User: The target is the NADPH-dependent FMN reductase-like domain-containing protein from unclassified Elusimicrobiota.

Target sequence: MKLLAIYGSPRENGNTDILLNEAVKVAGTNKYAVEKLFIRDLNIKPCRGCRACDTTGNCVIFDDMTAKVYPLLETCDIVVISSPVFYYGLPGHLKCMIDRAQCFWAKKYLIKSQISNLKFEIERRGGFICAGATKGEKLFDGVRLTVKYFYDSFNIKYAEELFVRRVDQKGEVLAVDAVKDAYEFGKKITA

Starting nanobody, numbered sequentially: QVQLQESGGGLVQAGGSLRLSCAASGSLSSMNMLGWYRQAPGKQRELVAVIVSGRTMYADSVKGRFTISRDNAKNTVYLQMDSLRPEDTAVYYCNAFSIGSRTKDYWGQGTQVTVSS

Predicted complex (target, then binder):
Amino acid sequence: MKLLAIYGSPRENGNTDILLNEAVKVAGTNKYAVEKLFIRDLNIKPCRGCRACDTTGNCVIFDDMTAKVYPLLETCDIVVISSPVFYYGLPGHLKCMIDRAQCFWAKKYLIKSQISNLKFEIERRGGFICAGATKGEKLFDGVRLTVKYFYDSFNIKYAEELFVRRVDQKGEVLAVDAVKDAYEFGKKITA
Amino acid sequence: QVQLQESGGGLVQAGGSLRLSCAASGSLSSMNMLGWYRQAPGKQRELVAVIVSGRTMYADSVKGRFTISRDNAKNTVYLQMDSLRPEDTAVYYCNAFSIGSRTKDYWGQGTQVTVSS
Repeated sequence: MKLLAIYGSPRENGNTDILLNEAVKVAGTNKYAVEKLFIRDLNIKPCRGCRACDTTGNCVIFDDMTAKVYPLLETCDIVVISSPVFYYGLPGHLKCMIDRAQCFWAKKYLIKSQISNLKFEIERRGGFICAGATKGEKLFDGVRLTVKYFYDSFNIKYAEELFVRRVDQKGEVLAVDAVKDAYEFGKKITA
Repeated sequence: QVQLQESGGGLVQAGGSLRLSCAASGSLSSMNMLGWYRQAPGKQRELVAVIVSGRTMYADSVKGRFTISRDNAKNTVYLQMDSLRPEDTAVYYCNAFSIGSRTKDYWGQGTQVTVSS
């Protein structure tokens, strides 16, 4: 079984990188092979809204989304995204990846040629780890919806989340004891 | 570990052909993706051709002119480049991407292709 870990932060070794690394530690003991993708290292052009995928189910943009991201999203049993909150949303580079899921939405809802679940013996599961600098109750409402409906385009159930408030500078997550919560998240998503 | 080494680059006149080879030190049969990228001076590296999930796909700028292929017995990936144009001038890189206990992303050193007008 395979777990895809998507590192959405623009900052290397930031708080959400630390959390996702902790969460995937248990995956090896639960017999999951971990595949790591660092969005900051990929060349993913934004969706242009051209709608060419409505009839084909394929994006016309030929880049790292085509070569590296779509194949893993189609084959991994578990997907986990980590990201900070930027302006109550996802960072722009990660949002480029999210928006490029439009061709899978078209496959599912327009063409009716969705990903076959016959390749998976279990229900595919998705997780979301997110951190923000403030304490507001609504801090994660928008990003939760965004990730949930991204997963829907790939027939992935939004199953587990970990939201950490009041962390901004690199390493602050270590001071707020969130590392234990990340490990428990990993146990739940790979159970 | 897999090491990739490109060869077959060089100087060619517009309209000519070249065949790039990418030799691997290990098995290519376990790779999820095999591809060719190119980078022209002052430009971002771009995907040119890929074999992924049993399918071949090409950038629009090279469709009908370039052909990617693989020879598992020789652990080699090829890029046949026909009807070359000056805008194809770039360093060409071989890339292999595997799925396993850890993601492995292997790059060659690159081979220069120069197309003169």

All structures and binding effects here are computed estimates, awaiting confirmation by experiment.

What does M57Y in the binder's CDR2 do?

Expert: M57 rests against the target's F62 and T66. Tyrosine is predicted to weaken binding greatly, leaving no reliable pose. A rigid ring may not fit where flexible methionine does.

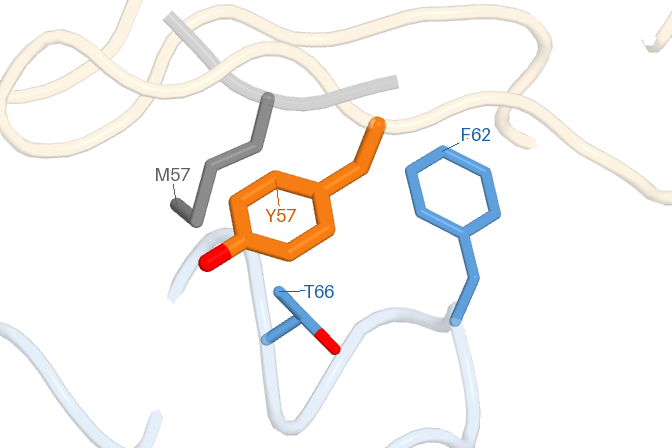
M57Y beside target F62 and T66, with the old side chain gray, the new one orange and target residues blue. In every panel, a dashed line is a polar contact in that particular model; the discussion ignores those that don't recur across predictions.

User: What about T103I in CDR3?

Expert: T103 packs against target E35 and hydrogen-bonds to both E35 and the K36 backbone. The variant ranks far worse, and its placement is uncertain. Isoleucine lacks the hydroxyl that probably anchors the loop to this target strand.

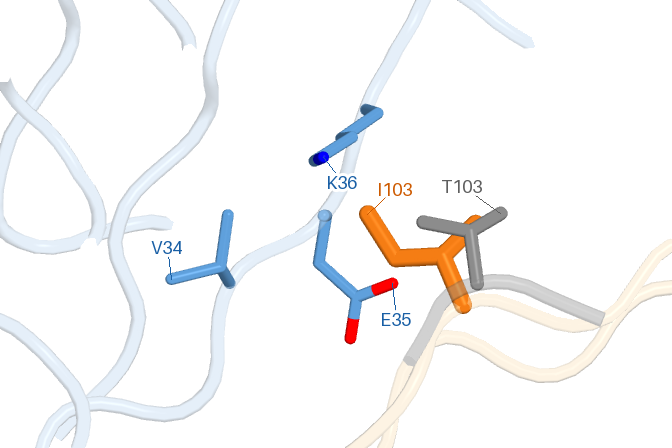
T103I laid onto the earlier design's pose, with target V34, E35 and K36.

User: How does V50F in CDR2 fare?

Expert: V50 sits against target F62. Phenylalanine makes a much poorer predicted binder, with no dependable docking. The ring is probably too large for the space.

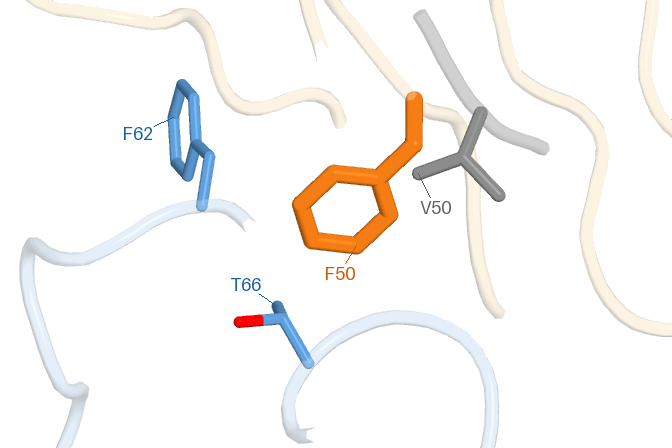
V50F near target F62 and T66.

User: And V50R together with R102N?

Expert: V50 meets target F62, while R102 in CDR3 only grazes target V34 and E35. The pair is predicted to destabilize the complex severely, and no clear arrangement emerges. Crowding at position 50 would fit both substitutions there, though R102N may contribute.

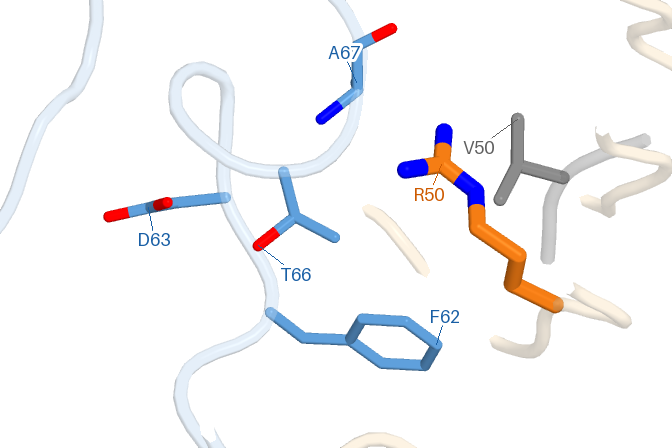
V50R with target F62, D63, T66 and A67.

User: What happens with F97I and I99V in CDR3?

Expert: Both original residues contact target L72, and I99 also reaches target K2 and E35. This variant is expected to reduce affinity sharply, and its geometry is unresolved. Shrinking both side chains may leave L72 poorly covered, but their effects cannot be separated.

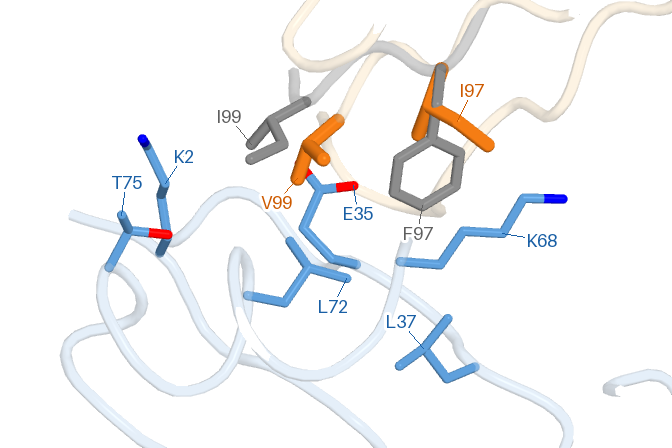
F97I and I99V laid onto the earlier design's pose, with target residues including E35, L37 and L72.

User: Suppose M57Y is combined with D105Y?

Expert: M57 lies on target F62 and T66, and D105 in CDR3 forms a salt bridge with target K68. The combination ranks far worse, without a trustworthy pose. Tyrosine cannot keep the charge pair, but M57Y alone already does comparable damage.

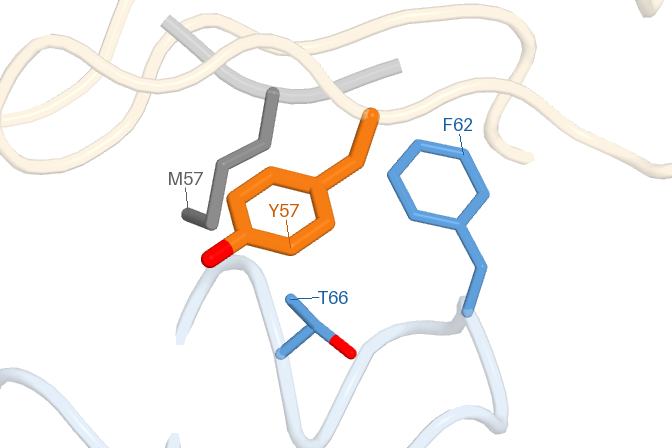
M57Y next to target F62 and T66.

User: How about D105Y with G100H?

Expert: D105 pairs with target K68, and the backbone of G100 in CDR3 hydrogen-bonds to target E35. These mutations are predicted to weaken binding greatly, leaving the contacts uncertain. The missing charge, the loss of glycine's flexibility, or both could be responsible.

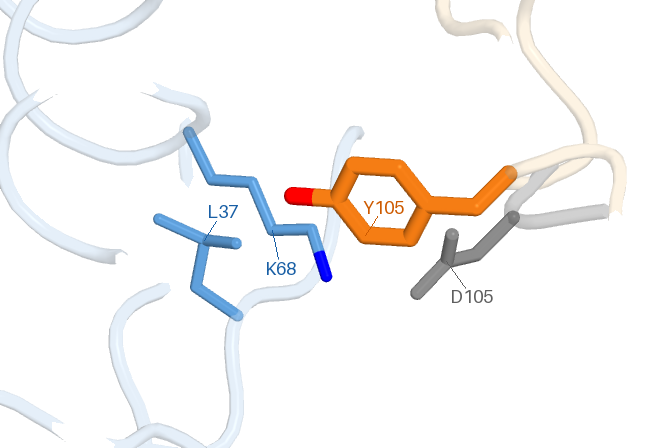
D105Y with target L37 and K68.

User: What do Y58L and N95Y do together?

Expert: Y58 in CDR2 just brushes target F62, and N95 in CDR3 is similarly marginal at target K68. The result is a much poorer predicted binder that finds no convincing position. Losing such faint contacts hardly explains it, though tyrosine at 95 might crowd K68.

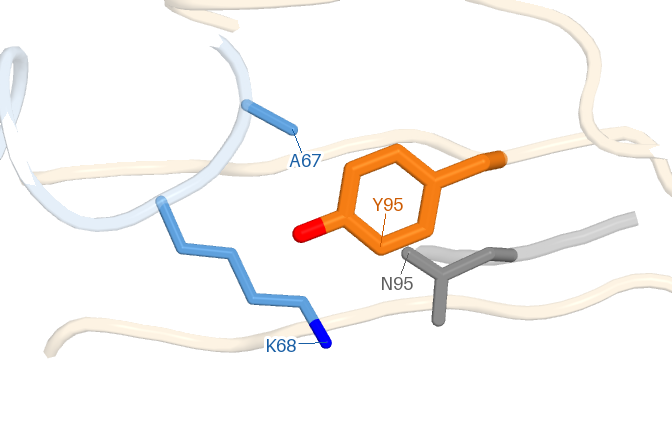
N95Y near target A67 and K68.

User: What does D105E change?

Expert: D105 supplies the salt bridge to target K68. Glutamate ranks worse and gives no reliable pose, so the starting sequence remains the best design so far. Since the charge is preserved, side-chain length probably matters too.

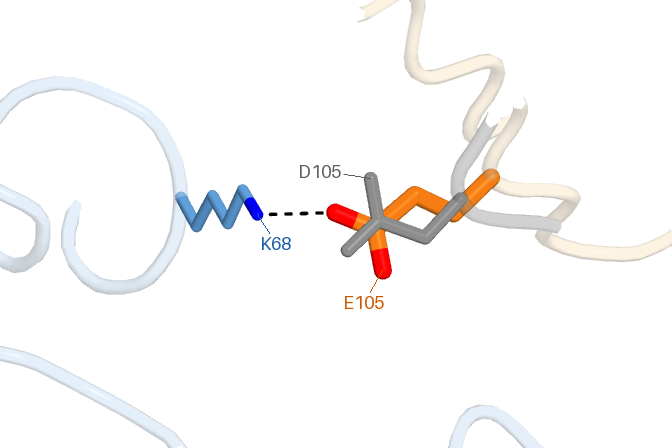
D105E beside target K68.

User: And S101L in CDR3?

Expert: S101 makes only glancing contact with target A33 and V34. Leucine is expected to enhance affinity, and this becomes the best design so far. L101 packs against V34, and their backbones share a hydrogen bond. Binder M33 also gains contact with target K68, while binder G100 loses its bond to target E35. Hydrophobic packing on V34 probably helps seat the loop along the strand.

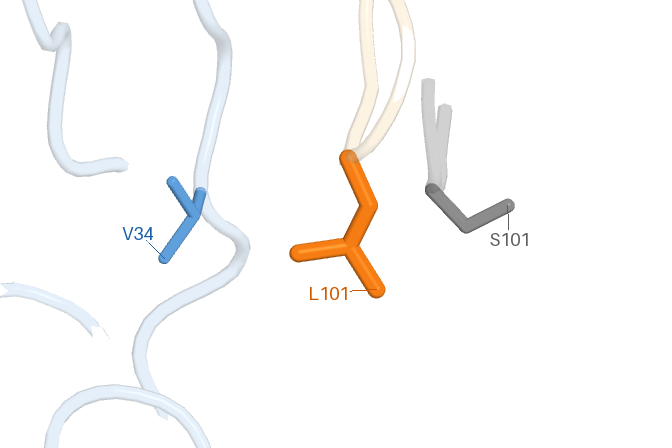
S101L at target V34, with the old binder laid onto the new pose.

User: What comes of adding Y58F and I99P to that design?

Expert: Y58 skims target F62, and I99 now lies against target E35 and L72. The pair is predicted to strengthen binding greatly, so both join S101L in the best design so far. F58 and P99 keep those same contacts, and binder F97 gains packing on target L37. Proline may hold CDR3 in a shape suited to the strand, but neither mutation is isolated.

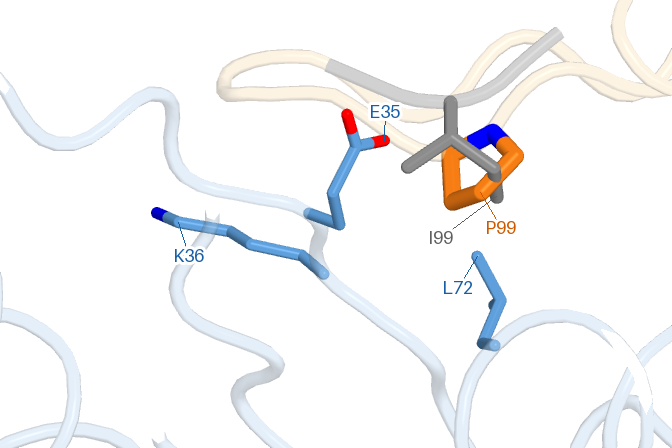
I99P with target E35, K36 and L72.

User: How do G100N and T103A affect it?

Expert: In this design, both G100's backbone and T103's side chain hydrogen-bond to the backbone of target K36. The variant is a poorer predicted binder and is dropped. N100 only grazes target V34 and E35, and A103 has no lasting contact. Binder P99 picks up a backbone bond to K36, which apparently does not make up for the two lost.

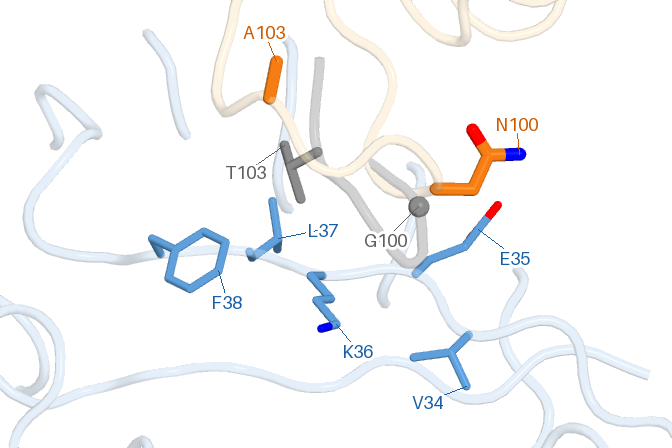
G100N and T103A along target V34, E35, K36, L37 and F38.

User: What about F58I with N95D?

Expert: F58 is at the fringe of target F62, and N95 now hydrogen-bonds to target K68. The variant ranks far worse. I58 stays peripheral, D95 forms a salt bridge with K68, and binder R102 gains packing on target F38 and a salt bridge with target D41. However, binder F97 leaves target L37, and binder L101 loses both its interactions with target V34. CDR3 seems to shift, giving up more than the new charge pairs repay.

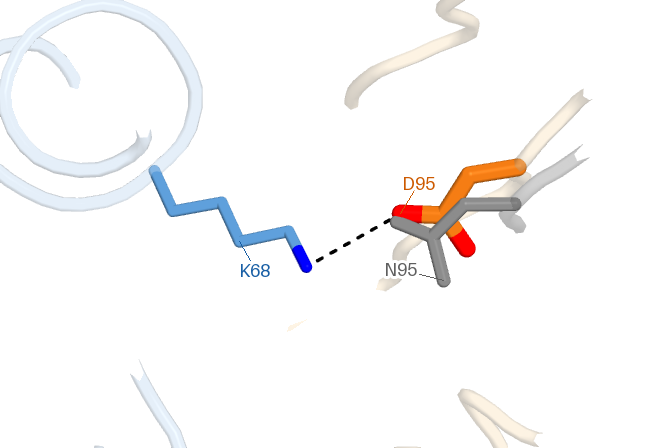
N95D beside target K68.

User: And F58L alone?

Expert: F58 has only that slight contact with target F62. Leucine ranks about the same, so the best design so far keeps phenylalanine. L58 is equally peripheral, suggesting that a ring is unnecessary here. That points toward the mutations at 95 as the trouble in the earlier pairs, without proving it.

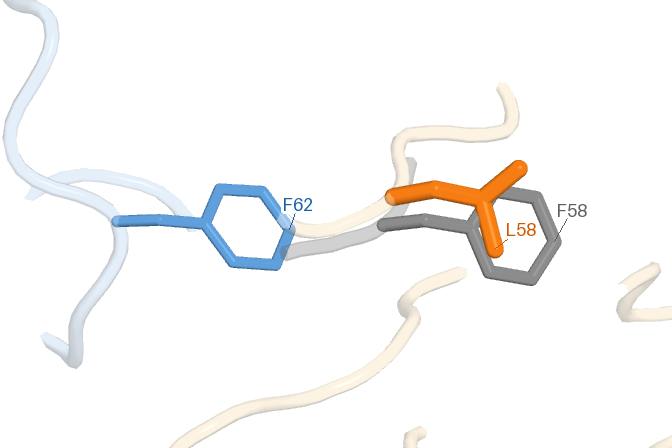
F58L near target F62.

User: What happens with R55N and G100H?

Expert: R55 in CDR2 lightly touches target E74, and G100 bonds backbone to backbone with target K36. The pair is predicted to destabilize the complex and is not kept. N55 makes no persistent contact, H100 leans on target E35, and binder P99 takes over the K36 bond. Binder F97 moves from target L37 to L72, while binder L101 loses its V34 packing and T103 its K36 bond. Replacing glycine probably reshapes the loop, although R55N may share the cost.

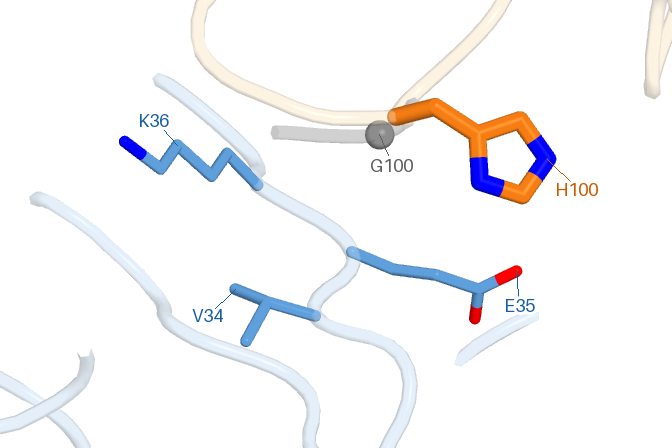
G100H with target V34, E35 and K36.

User: Which design comes out best overall?

Expert: The one carrying Y58F, I99P and S101L. It is a far better predicted binder than the start, with a confidently modelled interface.

Its sequence: QVQLQESGGGLVQAGGSLRLSCAASGSLSSMNMLGWYRQAPGKQRELVAVIVSGRTMFADSVKGRFTISRDNAKNTVYLQMDSLRPEDTAVYYCNAFSPGLRTKDYWGQGTQVTVSS

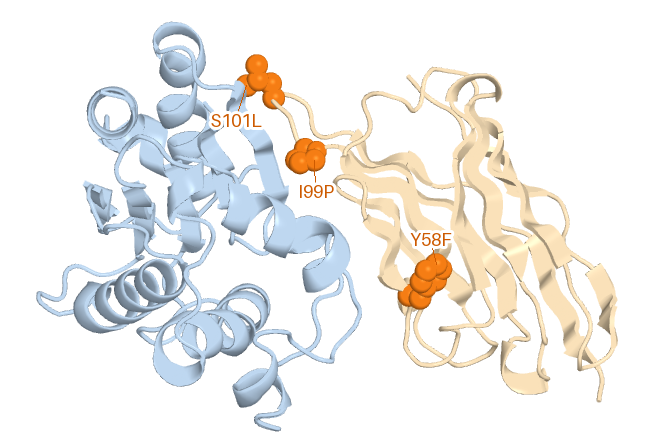
The whole final complex, target pale blue and binder pale orange, with side chains that differ from the start as orange spheres.

User: What does this target want from a binder?

Expert: The predictions favor a CDR3 that lies closely along the target strand from V34 to L37. On the binder, that means hydrophobic L101 against target V34, glycine at 100 and a hydroxyl at 103 for bonding to the K36 backbone. It also includes P99 against target E35 and L72, and aromatic F97 against target L37 and K68. Target K68 is best met by the binder's short, acidic D105 and neutral N95.

Around target F62, they favor the binder's modestly sized nonpolar L47, V50, M57 and A59, while position 58 accepts phenylalanine or leucine. Binder M33 on target A67 and K68, V52 on target P71, and Y37's hydrogen bond to target D64 add support, though no variant probes them.

The predictions argue against bulky residues at binder position 50, tyrosine at 57, removing the hydroxyl at 103 and even lengthening the acid at 105. Replacing G100 or N95 also looks unfavorable, though that evidence comes only from paired mutations. Extra salt bridges do not appear worth loosening CDR3's hold on the strand.